Substitutions in a minibinder against a Deinococcus nucleoside monophosphate kinase

The target is a nucleoside monophosphate kinase from Deinococcus.

Target sequence: MPQPQLIALIGPPCSGKGTLARRLKDHVGAQHVETGALLREEAERNPDLARQLEAGEIIGDEGLERLLGQHLQEAWDNGRNVILDGTPRRVSQLHLLMSGPYGQAGRLRVLALDVPPDVVRARALSRGEGRADDTEEGIERRLDVYQNETQPVLTDPGLRQMPFSLLSGLLSPEELYALAVQTLKVWGDGT

Starting binder: MDKIEIVEDIIKEAIKLFHKIFRERPFSGDYEVMREISERYNELVKELLKILKELKKEEEKKR

Here is the predicted structure of the unmutated complex.
Amino acid sequence: MPQPQLIALIGPPCSGKGTLARRLKDHVGAQHVETGALLREEAERNPDLARQLEAGEIIGDEGLERLLGQHLQEAWDNGRNVILDGTPRRVSQLHLLMSGPYGQAGRLRVLALDVPPDVVRARALSRGEGRADDTEEGIERRLDVYQNETQPVLTDPGLRQMPFSLLSGLLSPEELYALAVQTLKVWGDGT
Amino acid sequence: MDKIEIVEDIIKEAIKLFHKIFRERPFSGDYEVMREISERYNELVKELLKILKELKKEEEKKR
């Protein structure tokens, strides 16, 4: 049996990342791990965290990194494939993954989605659902965070140590899925 | 080698080529260069996947 793999998905807001993650989860037979969901799940067992989330307090990235590391170690120990969504969001988190069990075993892979900022803005505005984060200011803050913190992951030298592809989020959902599946096949056919 | 196998091999080689370019030619932190290369590669593979789909349809009709 081949060792389990972790596929980290990276992309800006409105990139189609979540839809791709769900479809790839089924294709690979993987556990879908999303950082937001992980944090909410932990809050069910941690009243202090639950209060922090309800109060709108900023949760430190260090706490999230520790929780994620524990969760990924458990998945590795149980031989689970993982689709990781929402991490890495910065270079330090890429290196956390590299130092973890999947990275040390050579089983860490990265698929990134590229969507130009103008297309992100158009997609967010066309949804027009009245969510607070869909304002022009909210969209620009999320794009700014992505560009300043997350995009440097995609040019980090450490990324050359693992299978990586940058896929266009301008492709239709079916085209994007087909391309991602072909990419995974190539990575699996490589000895 | 039939047409389907040839197109499948070309898709594999295109994907391998992108990975090789990225691994061997670090972009000097310029995401725009990476994006432009990726866009051309994505369009190439997309067109190859369309051709593959059409070839498989033709093969089914011959049966």

Every structure and every effect on binding described here comes from computational prediction, and none has been measured.

The first candidate makes the binder substitutions F22→S, P26→Q and E39→K. In the starting design, which serves as the parent, F22 on helix 1 rests against target F164, loop residue P26 grazes target R160, and E39 on helix 2 lies near the like-charged target D114. The candidate is predicted to bind more weakly. Q26 reaches F164, but S22 and K39 find no lasting partner. Losing the aromatic ring may cost more than relieving the charge repulsion gains.

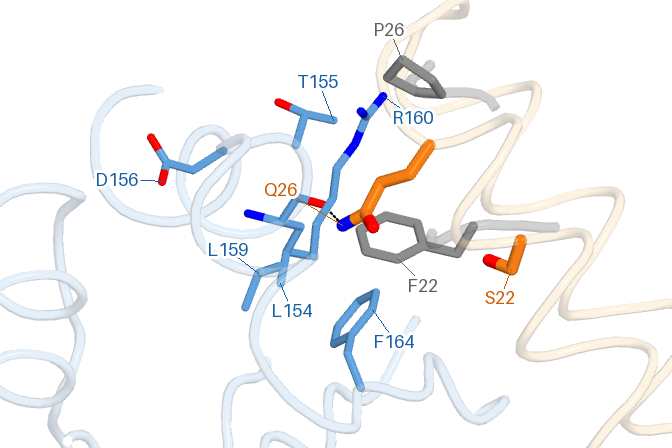
P26→Q and F22→S, with old side chains in gray, new ones in orange, and target residues including L159, R160 and F164 in blue. Only one of the repeated predictions is pictured each time, with dashes for its possible hydrogen bonds; the discussion ignores those that don't recur across predictions.

Next come F18→M, F22→L and R23→K on helix 1. The phenylalanines touch target S165 and F164 respectively, and R23 hydrogen bonds to the backbone of target R160. The candidate ranks about level with the parent, which is retained. M18 leaves the interface, L22 covers both F164 and S165, and K23 lies against R160. Leucine seems able to supply the hydrophobic bulk at position 22.

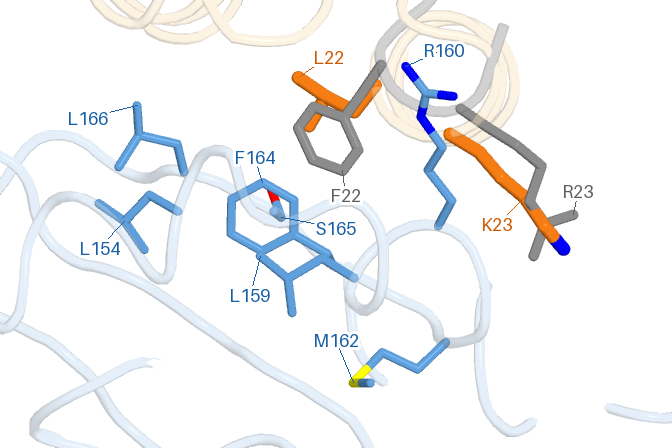
F22→L and R23→K beside target R160, F164 and S165.

On helix 2, R35→L replaces an arginine that forms a salt bridge with target D114, and S38→M replaces a serine that sits against target L166. This pair scores below the parent. The binder cannot be placed reliably, so its new contacts are unknown. Either the missing positive charge or crowding by methionine could be responsible.

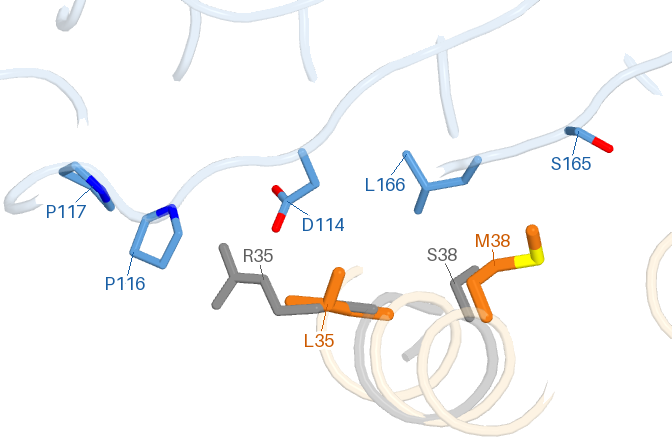
R35→L and S38→M near target D114 and L166.

Y31→K is paired with S38→A. The helix 2 tyrosine hydrogen bonds to target D114 and lies against Q151, L154 and L166, the leucine that binder S38 also touches. The modelled interface deteriorates sharply, and no dependable arrangement emerges. Although lysine complements the charge of D114, it probably cannot replace a broad ring on this partly hydrophobic surface; the alanine may also contribute.

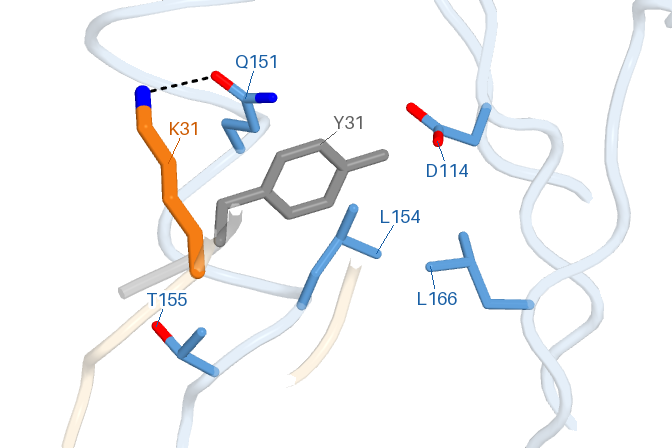
Y31→K among target D114, Q151, L154 and L166.

The next candidate carries M34→L, L49→V and K53→L along helix 2. M34 contacts target L154, F164 and L166, L49 contacts target A178 and Q182, and K53 has no steady partner. The candidate is predicted to bind more tightly and becomes the parent. L34 keeps L154 and L166, V49 meets target E175 and L179, and L53 lies against target E174 and E175. Binder E8 also gains a hydrogen bond to Q182. Extending the packing toward the end of the helix plausibly helps, since even glutamates offer nonpolar methylene groups, but no single substitution can be credited.

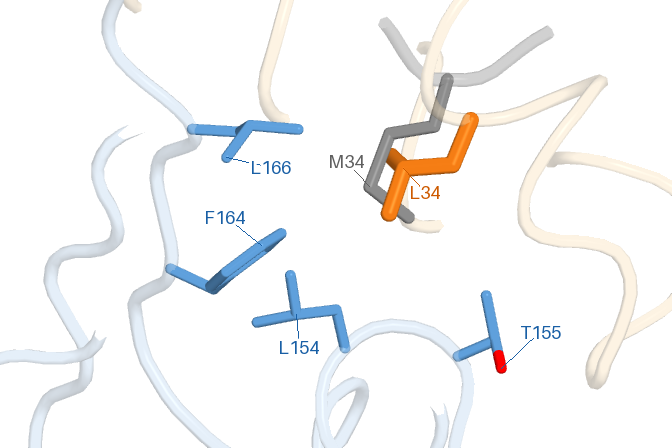
M34→L beside target L154, F164 and L166.

E8→N, R23→D and V49→K follow. E8 hydrogen bonds to target Q182, R23 brushes target R160 and Q161, and V49 touches target E175 and L179. The candidate ranks far lower, with its position on the target uncertain. A charged lysine may be poorly accommodated beside L179, and the shorter asparagine may miss Q182.

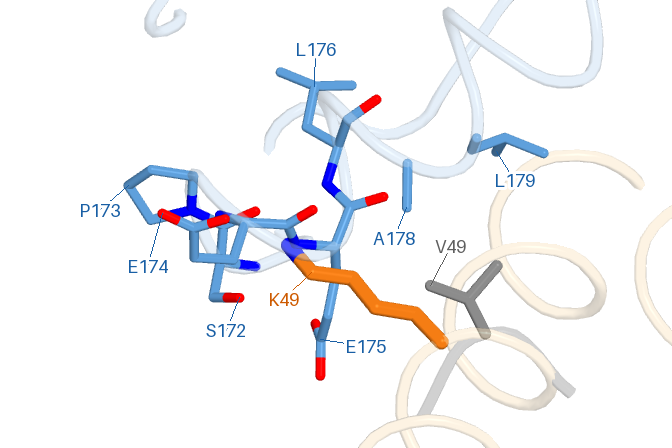
V49→K, overlaid on the parent's pose, near target E175, A178 and L179.

F27→K alters a loop residue that makes a backbone hydrogen bond to target R160. Predicted binding is essentially unchanged, and the parent stays. K27 only skims R160, while binder R25 now leans on it. The ring at position 27 appears dispensable.

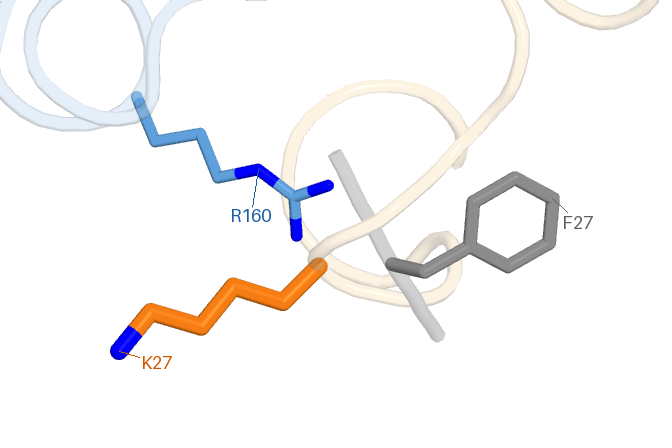
F27→K beside target R160.

I11→V removes one carbon from a helix 1 side chain that rests on target Q182. The candidate scores below the parent. V11 still touches Q182, so the contacts do not readily explain the decline, though valine may fill the space less completely.

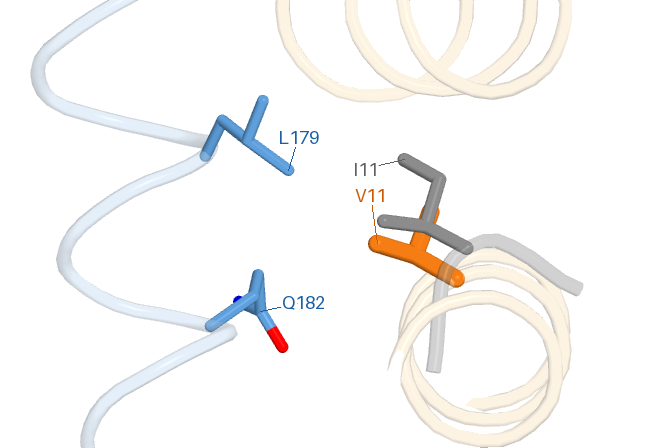
I11→V near target L179 and Q182.

H19→F, Y31→D and R35→Y span both helices. H19 touches target P163, while Y31 and R35 hold target D114 by a hydrogen bond and a salt bridge. The modelled interface deteriorates. F19 spreads over target M162, P163 and F164, and Y35 contacts target D114 and L166 and hydrogen bonds to Q151, but D31 touches only target T155. The added packing apparently cannot repay the lost polar bonds to D114.

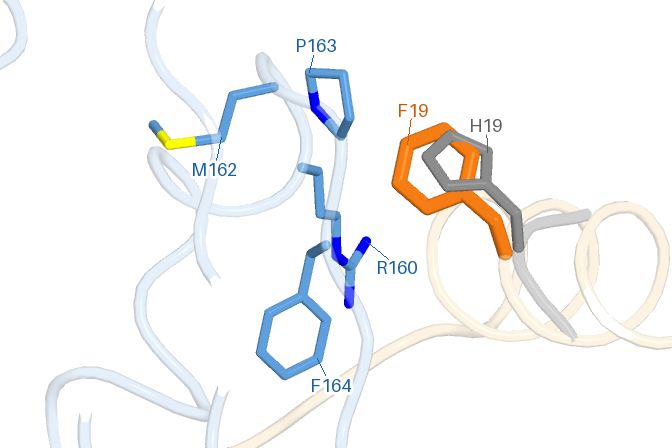
H19→F beside target M162, P163 and F164.

Another candidate combines G29→L, Y31→F and E36→R. Loop residue G29 grazes target T155, Y31 donates its hydrogen bond to target D114, and E36 has no regular contact. It is predicted to bind much more weakly. F31 stays against target Q151 and L154 but lacks the hydroxyl for D114, while L29 and R36 gain nothing. The hydroxyl is the likeliest cause, although replacing a flexible glycine could also strain the loop.

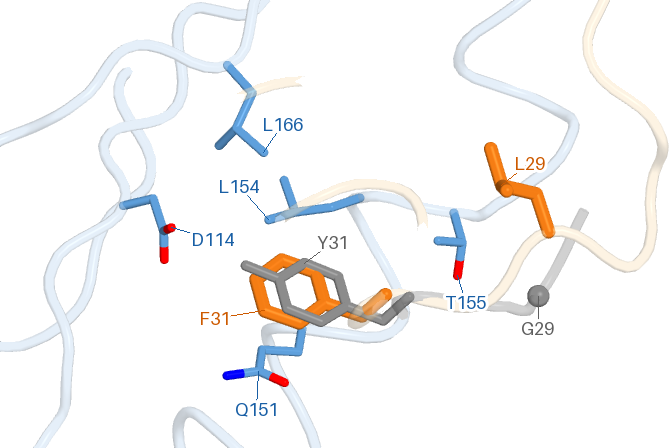
Y31→F and G29→L near target D114, Q151, L154 and T155.

F22→W, R25→Y and S38→E are made together. F22 sits among target L159, R160 and F164, R25 brushes R160, and S38 hydrogen bonds to the backbone of target L166. The result scores far below the parent. W22 retains only F164, Y25 makes a backbone hydrogen bond to R160, and E38 touches L166 without the serine's bond. Binder Y31 and E8 lose their hydrogen bonds to target D114 and Q182, suggesting that the larger side chains displace the binder.

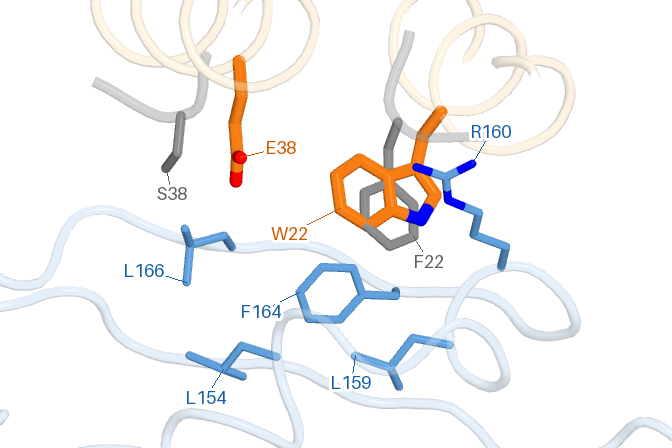
F22→W and S38→E with target L159, R160, F164 and L166.

The next set is E8→Y, I15→N and F27→Y. E8 bonds to target Q182, I15 on helix 1 nestles among target L179, Q182, T183 and V186, and F27 has its backbone bond to target R160. This candidate ranks much lower. Y8 shifts to target K185 and V186 and Y27 keeps the backbone bond, but N15 holds only V186. Binder I11 and K16 also lose packing. A polar amide probably suits this largely nonpolar niche poorly.

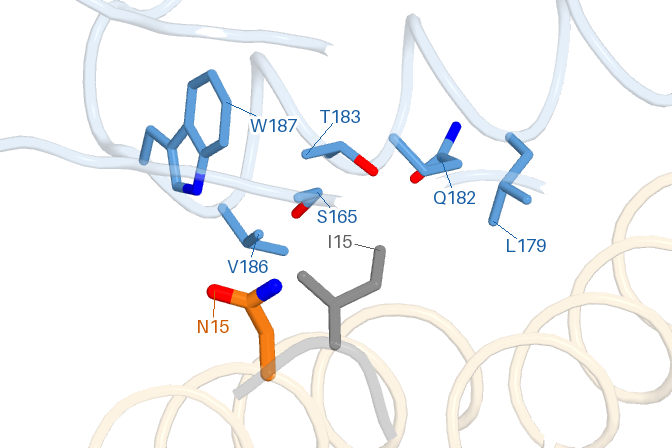
I15→N among target L179, Q182, T183 and V186.

Y31→F, R35→K and K46→D change both partners of target D114 and a lysine that lies against target L171. Predicted binding is far weaker, and no trustworthy pose is found. Phenylalanine and lysine look conservative, yet they remove the hydroxyl and guanidinium groups that engage the D114 carboxylate. D46 may also be repelled by nearby target E175.

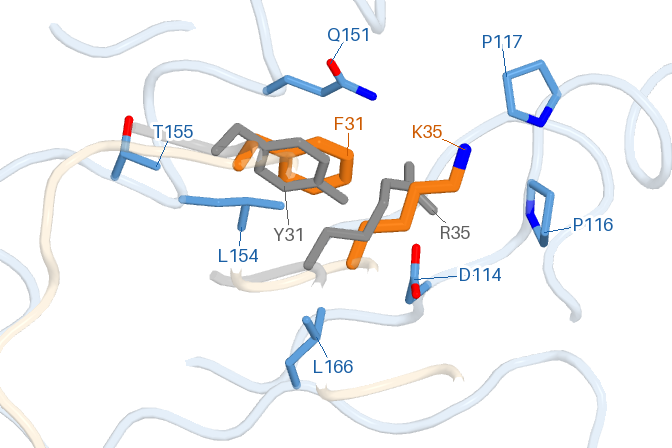
Y31→F and R35→K around target D114, Q151 and L154.

E8→D, K12→A and L53→V shorten side chains that contact target Q182, V186 and the E174–E175 pair, respectively. The candidate ranks lower. D8 still hydrogen bonds to Q182 and V53 still meets both glutamates, but A12 scarcely reaches V186. Thinner packing at the edges of the interface may account for the decline.

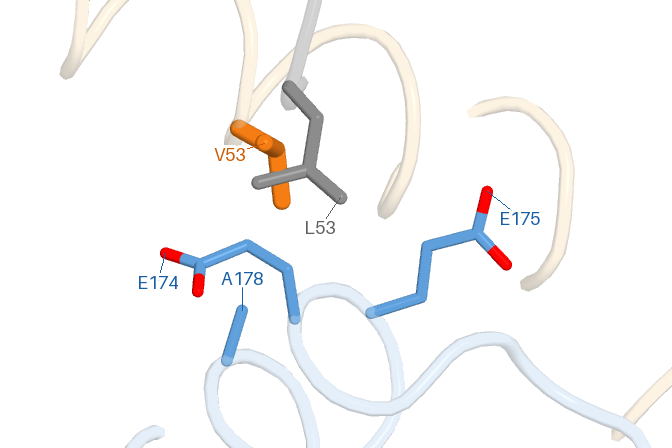
L53→V near target E174, E175 and A178.

H19→E changes only the helix 1 histidine that rests on target P163. The modelled interface improves, and this candidate becomes the parent. E19 lies against target W187 and hydrogen bonds to it. With no other substitution present, the gain belongs to position 19, probably because a carboxylate is a good acceptor for the indole NH.

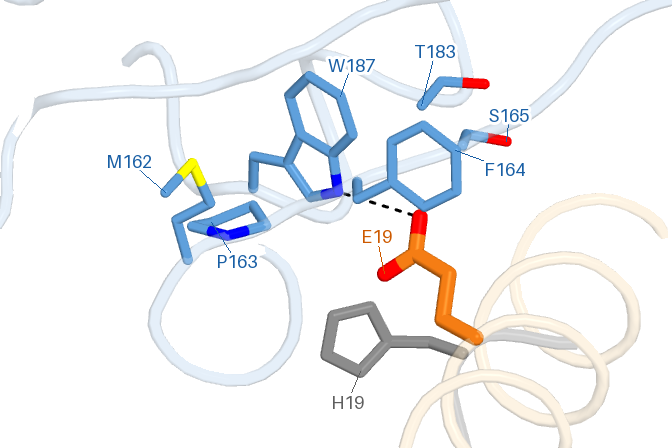
H19→E with target P163, S165 and W187.

N42→F and V45→L lie in the middle of helix 2. N42 hydrogen bonds to the target backbone at L166 and S168, and V45 touches target L179. The candidate scores above the parent and replaces it. F42 covers target D114, L166, L167 and S168, and L45 keeps L179. Binder I11 and F18 now reach L179 and L166 respectively, and E19 gains a hydrogen bond to target S165. Broader nonpolar packing seems to outweigh the lost backbone bonds of N42 and S38, though the share of each substitution is unknown.

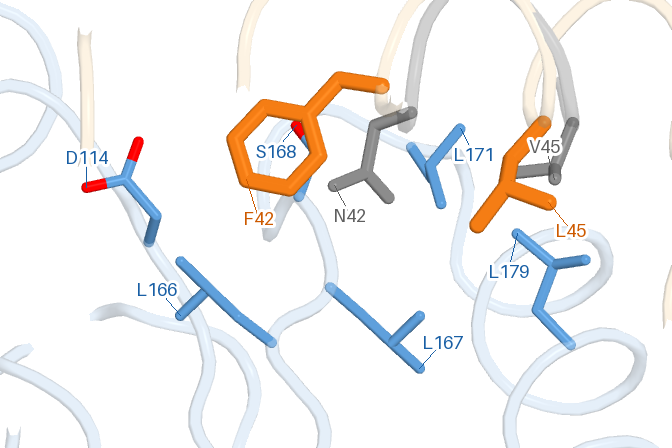
N42→F and V45→L against target D114, L166, L167, S168 and L179.

F22→V is then combined with G29→M and D30→S. F22 contacts target L159 and F164, while both loop residues graze target T155. The modelled interface deteriorates greatly. V22 keeps only F164, M29 still just brushes T155, and S30 has no steady contact. Binder I11, F18 and E19 also lose some packing, so valine may be too short to seat helix 1 well.

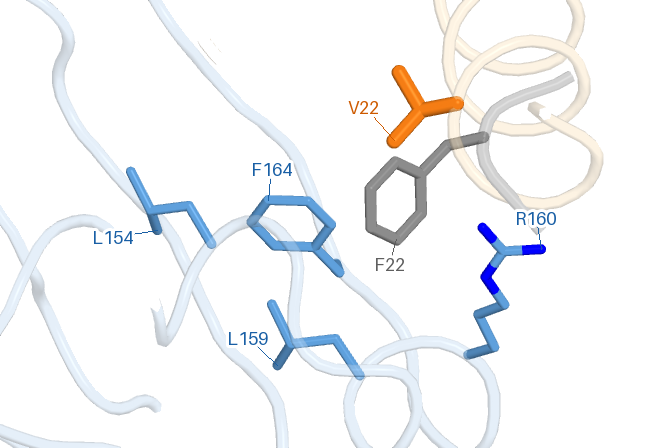
F22→V near target L159, R160 and F164.

F22→V and D30→S are also tested with F27→E, which replaces a ring that lightly touches target T155 and R160. This candidate is predicted to bind more weakly than the parent. V22 again loses target L159, the same helix 1 contacts disappear, and E27 only skims R160. The repeated pattern points to the shared substitutions, most plausibly valine, and the milder decline may reflect keeping G29.

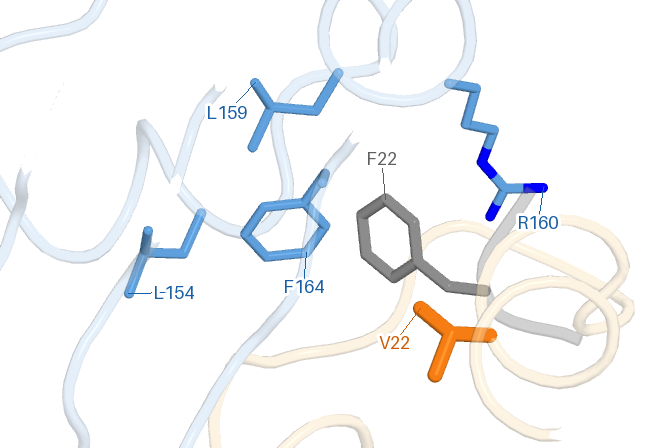
F22→V with target L154, L159, R160 and F164.

The best design overall carries H19→E, M34→L, N42→F, V45→L, L49→V and K53→L. It is predicted to bind far more tightly than the starting binder, and its interface is modelled with confidence.

Final binder: MDKIEIVEDIIKEAIKLFEKIFRERPFSGDYEVLREISERYFELLKELVKILLELKKEEEKKR

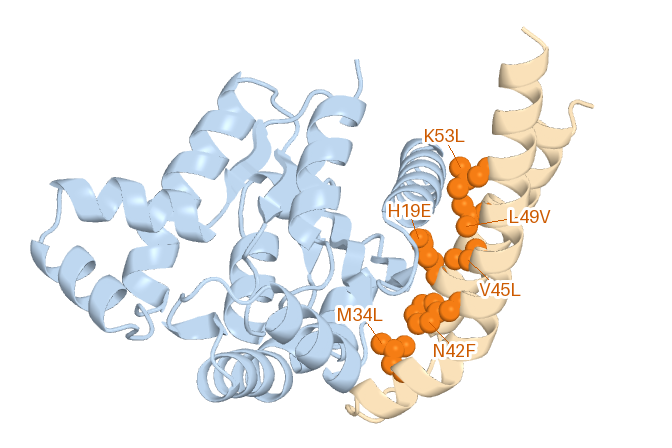
The whole final complex, with the target in pale blue, the binder in pale orange and side chains that differ from the start as orange spheres.

Against this target, the predictions favor a hydrophobic binder face held by specific polar bonds. On helix 2, they favor tyrosine at 31 and arginine at 35 to engage target D114, leucine at 34 against target L154 and L166, and phenylalanine at 42 across the target strand from L166 to S168. Aliphatic side chains at 45, 49 and 53 continue the packing along the target helix bearing E174, E175 and L179. On helix 1, they favor isoleucines at 11 and 15 around target Q182, glutamates at 8 and 19 to hydrogen bond with target Q182 and W187, and phenylalanine, or perhaps leucine, at 22 against target F164.

The predictions argue against removing the Y31 hydroxyl or the R35 salt bridge, shortening I11, putting polar side chains at 15 or 49, enlarging S38 or G29, and making residue 22 much smaller or larger. Apart from I11, these cautions rest on candidates with several substitutions, so the part played by each position remains an inference.